The target is the probable chemoreceptor glutamine deamidase CheD from Methanococcus maripaludis: MVLKVKMGDIGVAKSPESIETLLGSCVAIILYDRGKKIGGVAHVMLPKSRNSSEKNPGKYANTAIPELINRMAKLGARKDKLTTKLAGGAAMFKCNSNTIDVGKKNIEASREEVKKMGLRIASEDLGGDTGRTITLSLKDGSVLVRTGSELKTI

The starting design is a 78-residue minibinder: STRERFFRVKKEAEKKYEKKFGHLSEEERKQMENFVNDLFDKADSEDDPFTMEDLKEMTDAEMLAFLGQFMEENFGAQ

A model of the two together, with the target as the first chain:
Amino acid sequence: MVLKVKMGDIGVAKSPESIETLLGSCVAIILYDRGKKIGGVAHVMLPKSRNSSEKNPGKYANTAIPELINRMAKLGARKDKLTTKLAGGAAMFKCNSNTIDVGKKNIEASREEVKKMGLRIASEDLGGDTGRTITLSLKDGSVLVRTGSELKTI
Amino acid sequence: STRERFFRVKKEAEKKYEKKFGHLSEEERKQMENFVNDLFDKADSEDDPFTMEDLKEMTDAEMLAFLGQFMEENFGAQ
């Protein structure tokens, strides 16, 4: 069974499920508790919430991580056992030299927020100019990354 | 207006998409139009993830990236 996570959403699941998301400039923040085989994915669209009231915390790097951890904890995951993987953040369209690269900003914000929460980054597949489909397998925490016809595991 | 700005950026996104991935169909262009209208028509509702303030504070670059993500999710890499 595959749980699909759309733009701005958070999905959490247990083994033997998988979690899938399709990424352009968005970044998937991927957390996994190996001992419990519980994982989650936030599909982050923008670097930082501009509002104090958050109706959908999955949209922003700074609000997505606490919510993802909370939802995983409700399934039995422990924060001190989590590893983090990051994917996405592509520049889907070419930017001129004066245009802010939102994919790059999402990468920077995601790394910063992961560090602030005391989480360990195990692997990354970030940047570039090509979209990605990622699949987190909760059986072992592996993340399959598809880019066109290419496949790799991070 | 913010809606007018978003529609200008939508047209830019469509042009960039066509340059990279090829022709957008009339149906796909309508989906783009509907998407932007729905963002503004449903802003501040409990079911919609964006408030009007969120939309007002988006930069053109953020709007372009957001529209690009929408097109990737809904039109696919063809």

The site consists largely of target loops. The binder's helix 4 lies across the target's Met7 and the stretch from Leu22 to Cys26, and joins helix 1 around the target's Phe93. A binder loop and helix 3 face the target's Met45, Lys59 and Tyr60.

All structures and binding effects here come from evaluating computer-modelled interfaces, not from measurement. Each mutant is built on and compared with the template, the best design so far.

## Pro49Asp

The backbone of binder Pro49 hydrogen-bonds to target Lys59. What does aspartate do in this loop? Predicted affinity falls, and no reliable pose emerges. A charged side chain may suit this spot poorly, despite the nearby lysine.

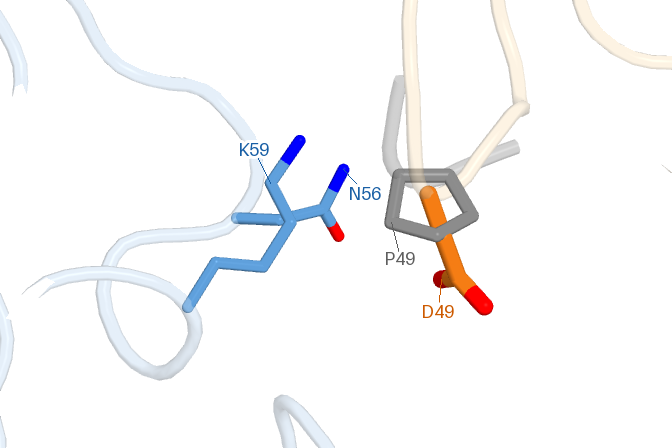
Pro49Asp, with the old side chain gray, the new one orange, and target Asn56 and Lys59 blue. Throughout, dashed lines are the polar contacts of just the one model drawn; the discussion ignores those that don't recur across predictions.

## Gln69Asn

Binder Gln69 rests against target Met7, Leu23 and Cys26 and hydrogen-bonds to the neighboring backbone. Does shortening it matter? The substitution is predicted to be neutral and is not kept. Asparagine loses target Leu22 and Leu23 but retains backbone bonds to Gly24 and Ser25 and adds a bond to His43, which may compensate.

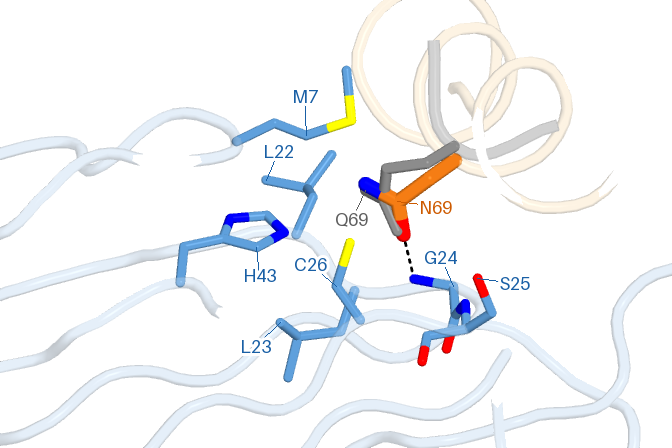
Gln69Asn among target Met7, Leu22 to Cys26, and His43.

## Ala65Thr and Glu73Phe

On helix 4, Ala65 touches target Val102 and Glu73 touches target Met7. What if both grow? The mutant is far less likely to bind, by the model. Crowding is possible, but there is no dependable pose, and neither substitution can be singled out.

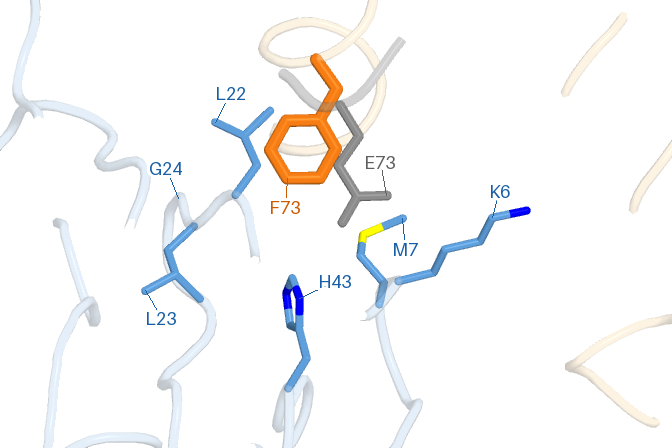
Glu73Phe near target Lys6, Met7 and His43.

## Gly68Phe and Gln69Leu

Binder Gly68 grazes target Phe93, while Gln69 bonds to the target backbone. How do two hydrophobic replacements fare? They are expected to hurt, and the pose becomes uncertain. Leucine cannot make an amide's hydrogen bonds, though the added ring could also be responsible.

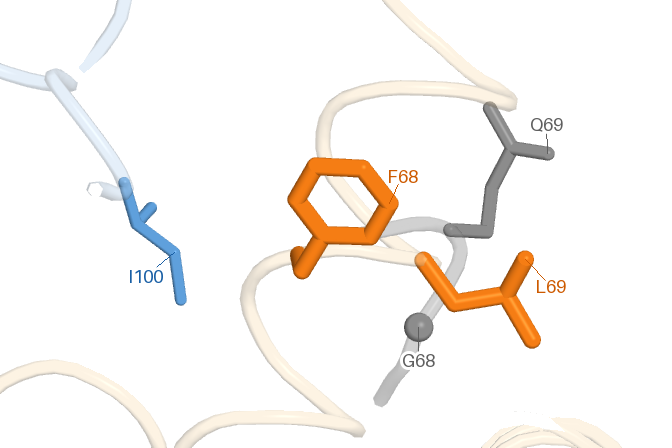
Gly68Phe and Gln69Leu near target Ile100, with the old binder overlaid on the new pose.

## Ala13Tyr and Lys20Ile

In helix 1, Ala13 brushes target Phe93, and Lys20 bonds to the backbone of target Met92 and Asp129. What do tyrosine and isoleucine bring? Predicted affinity drops, with no convincing placement of the binder. Either tyrosine's bulk or the loss of lysine's hydrogen bonds could be the cause.

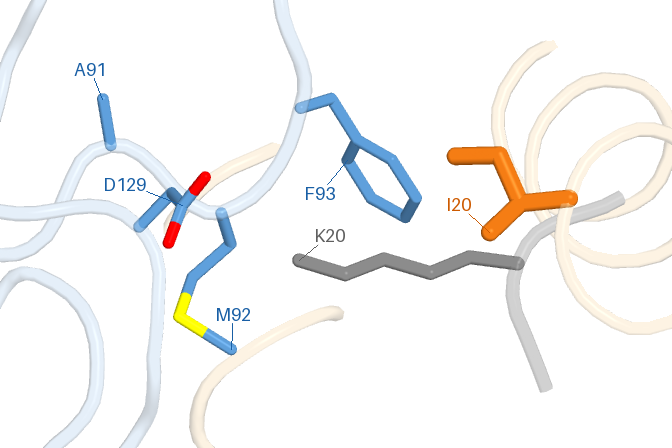
Lys20Ile beside target Met92, Phe93 and Asp129.

## Glu53Leu

Binder Glu53, on helix 3, only skims target Asn51. Does leucine make a difference? It is predicted to be deleterious and leaves the pose unresolved. So faint an original contact does not explain the result.

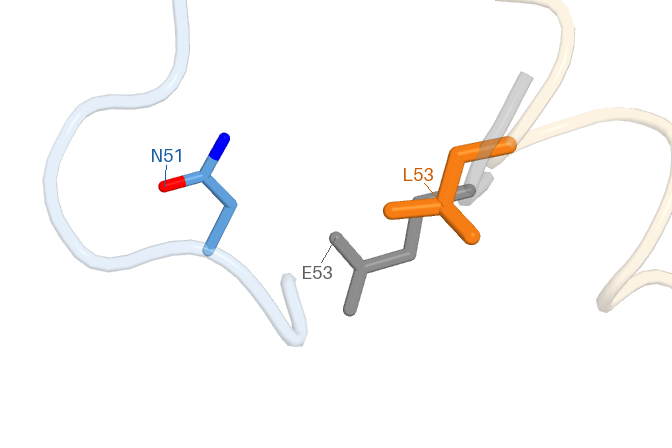
Glu53Leu near target Asn51.

## Lys20Phe and Phe50Gln

Binder Lys20 bonds to the target backbone, and Phe50 leans on target Met45 and Lys59. What if the first turns aromatic and the second polar? Predicted affinity falls slightly. The binder shifts, setting Phe20 against target Met92 and Phe93, and Gln50 against target Arg50, Asn51 and Tyr60. This new packing may partly offset lost bonds to target Lys59.

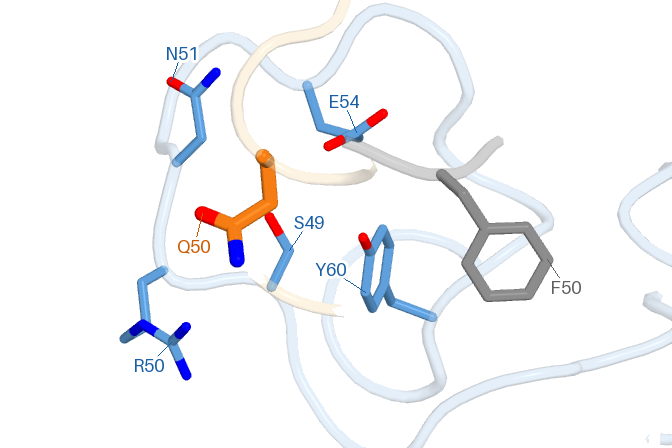
Phe50Gln near target Arg50, Asn51 and Tyr60, with the old binder overlaid on the new pose.

## Lys16Leu and Phe50Gln

What if Phe50Gln is paired instead with leucine at binder Lys16, which lies against target Phe93? This mutant is less likely to bind, by the model, and has no trustworthy pose. Removing the Phe50 ring is a plausible cost in both pairs, though neither isolates it.

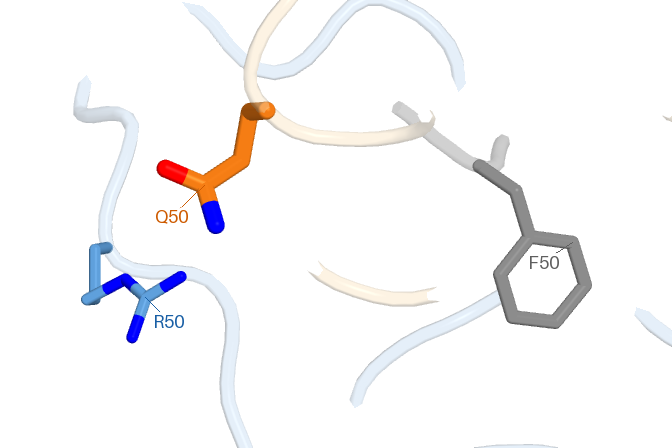
Phe50Gln near target Arg50, with the old binder superimposed on the new pose.

## Glu53His and Leu64Met

Binder Glu53 scarcely reaches target Asn51, while Leu64 sits on target Phe93. How do histidine and methionine compare? Predicted affinity holds about steady, so the starting design remains the template. His53 makes no stable target contact, and Met64 still covers Phe93, probably filling leucine's nonpolar role.

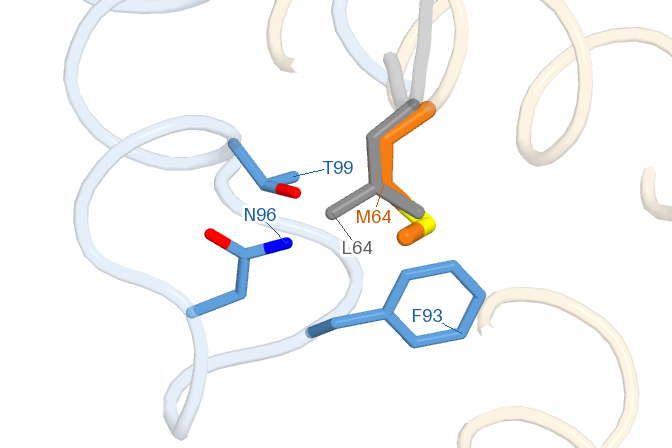
Leu64Met with target Phe93, Asn96 and Thr99.

## Asp54Glu and Glu72Val

Binder Asp54 bonds to target Lys59 and Tyr60, and Glu72 lies against target Leu22 and Met92. What comes of lengthening one acid and making the other nonpolar? Predicted affinity rises sharply, and this mutant becomes the template.

Glu54 keeps both bonds, although it approaches the target's own Glu54. Val72 keeps its hydrophobic neighbors, which probably suit it better than they suit a charge. Elsewhere, binder Gln69 gains a bond to target His43, and binder Gln78 engages target Gly131 and Thr133. The two substitutions' contributions cannot be separated.

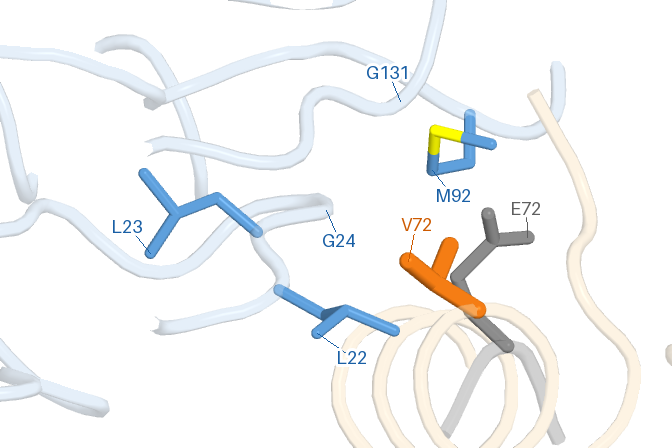
Glu72Val among target Leu22, Leu23, Met92 and Gly131.

## Pro49Leu

Binder Pro49 still holds target Lys59 through its backbone. What does leucine do here? It is predicted to be beneficial and joins the template. Leu49 preserves the bond and adds packing against target Met45 and Lys59. A preference for nonpolar contact would fit both this result and aspartate's.

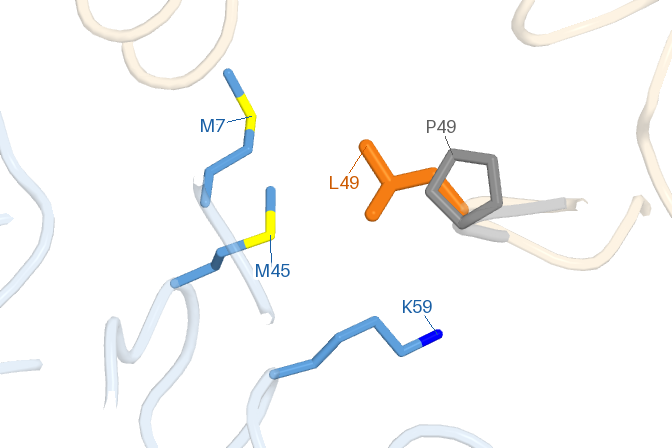
Pro49Leu with target Met7, Met45 and Lys59.

## Glu54Tyr and Glu57Asp

Binder Glu54 bonds to target Lys59 and Tyr60, while Glu57 now only grazes target Arg50. What follows from replacing both? Predicted affinity hardly moves, and the template stays. Tyr54 settles on target Leu46, Asp57 has no lasting contact, and binder Asp48 takes over the salt bridge to Lys59. That swap, plus relief of like-charge repulsion, may balance the losses.

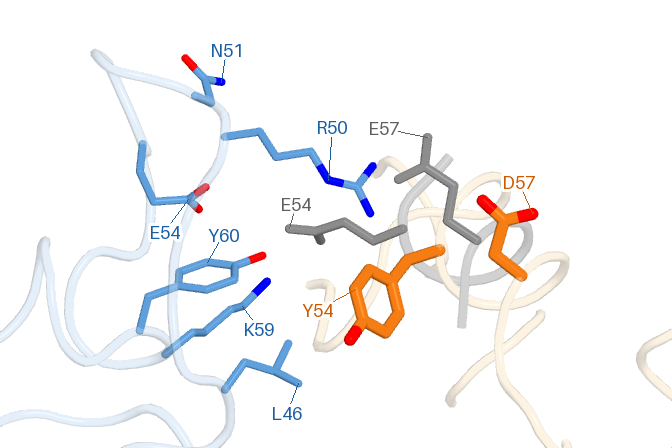
Glu54Tyr and Glu57Asp near target Leu46, Arg50, Lys59 and Tyr60.

## Lys16Gln

Binder Lys16 touches target Phe93 and bonds to the backbone of target Lys94. Does its charge matter? Glutamine is predicted to be neutral, leaving the template unchanged. It makes the same contacts, suggesting that the charge is dispensable.

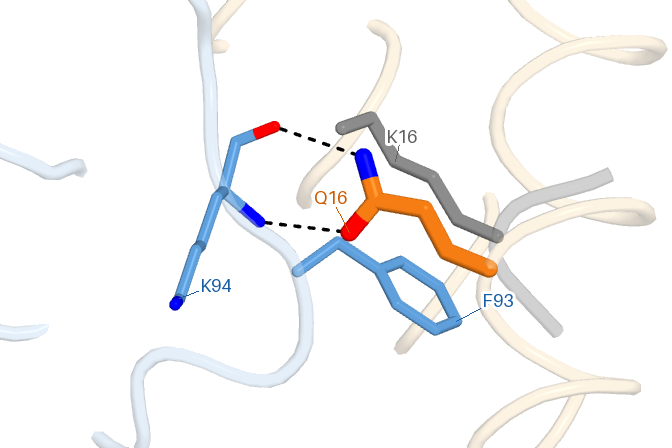
Lys16Gln beside target Phe93 and Lys94.

## Phe50Met and Gln78Glu

Binder Phe50 rests on target Met45 and Lys59, and the terminal Gln78 bonds to target Thr133 and Gly148. How do methionine and glutamate fare? The pair probably lowers predicted affinity and is set aside. Met50 makes only glancing contacts and Glu78 loses the Thr133 bond, so either could contribute.

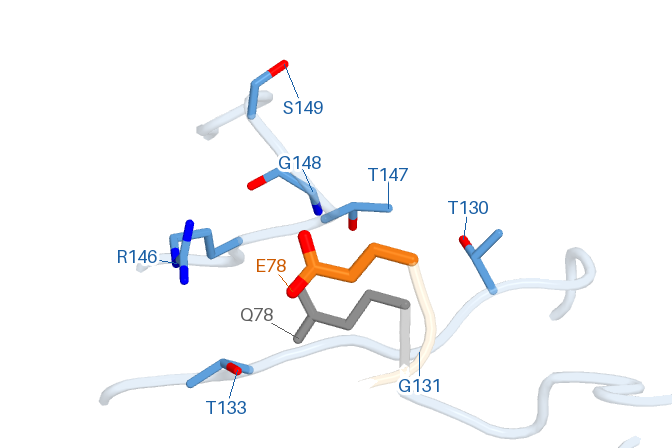
Gln78Glu near target Thr133, Arg146 and Gly148.

## Lys16Gln and Phe66Leu

Binder Phe66 now lies against target Met45 and Leu46. What if it shrinks to leucine while Lys16Gln returns beside target Phe93? The pair is expected to help, and both enter the template.

Gln16 keeps lysine's contacts, and Leu66 only brushes target Met7 and Met45. Since Lys16Gln alone appears neutral, Phe66Leu is the likelier cause. A smaller side chain may let helix 4 settle, consistent with a new backbone bond between binder Ala77 and target Gly131.

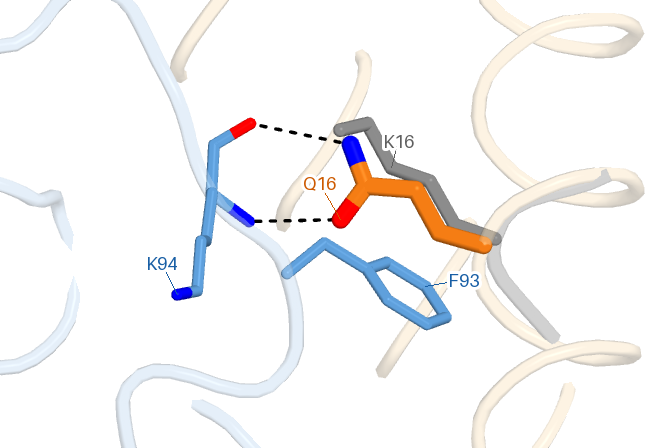
Lys16Gln with target Phe93 and Lys94.

## Glu46Phe and Glu73Met

Binder Glu46 skims target Lys55, while Glu73 touches target Met7 and bonds to its backbone. What if both become hydrophobic? Predicted affinity is about the same, and neither is kept. Phe46 stays peripheral, while Met73 contacts target Lys6, Met7 and His43, perhaps making up for the lost hydrogen bond.

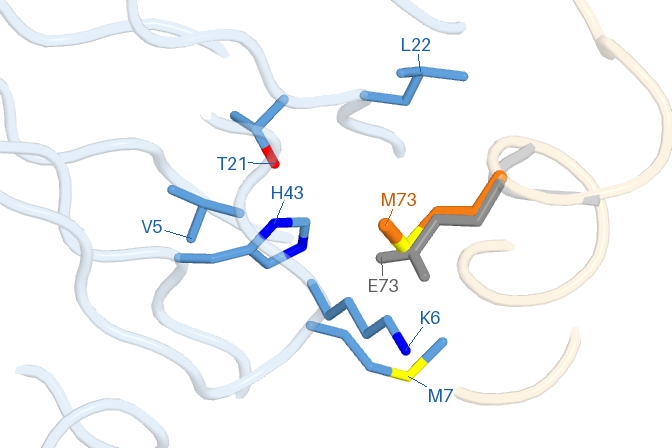
Glu73Met among target Lys6, Met7 and His43.

## What CheD wants from a binder

The best design overall carries Lys16Gln, Pro49Leu, Asp54Glu, Phe66Leu and Glu72Val. Its interface is confidently modelled, and it is predicted to be far more likely to bind than the start.

Its sequence is: STRERFFRVKKEAEKQYEKKFGHLSEEERKQMENFVNDLFDKADSEDDLFTMEELKEMTDAEMLALLGQFMVENFGAQ

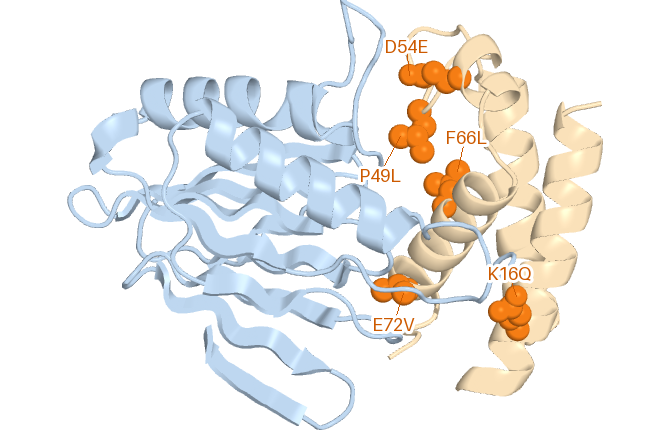
The final complex, with the target pale blue, the binder pale orange, and side chains that differ from the start as orange spheres.

On helix 4, the predictions favor an amide at binder position 69 to hydrogen-bond with the target backbone around Gly24. Around it they favor modest nonpolar side chains: Ala65, Leu66 and Val72, the last tested only together with Glu54.

Two hydrophobic patches flank this center. Binder Ala13, Gln16, Tyr17, Leu64 and Met71 surround target Phe93, with Lys20 bonding to the target backbone nearby. At target Met45 and Lys59, the predictions favor leucine at binder position 49 and probably an aromatic ring at 50. The binder's tail adds hydrogen bonds through Ala77 and Gln78.

The predictions argue against aspartate at binder position 49 and leucine at 53. With less certainty, because the evidence comes from pairs, they also discourage adding bulk at 13, 65 or 68, placing phenylalanine at 73, and making 20 or 69 hydrophobic.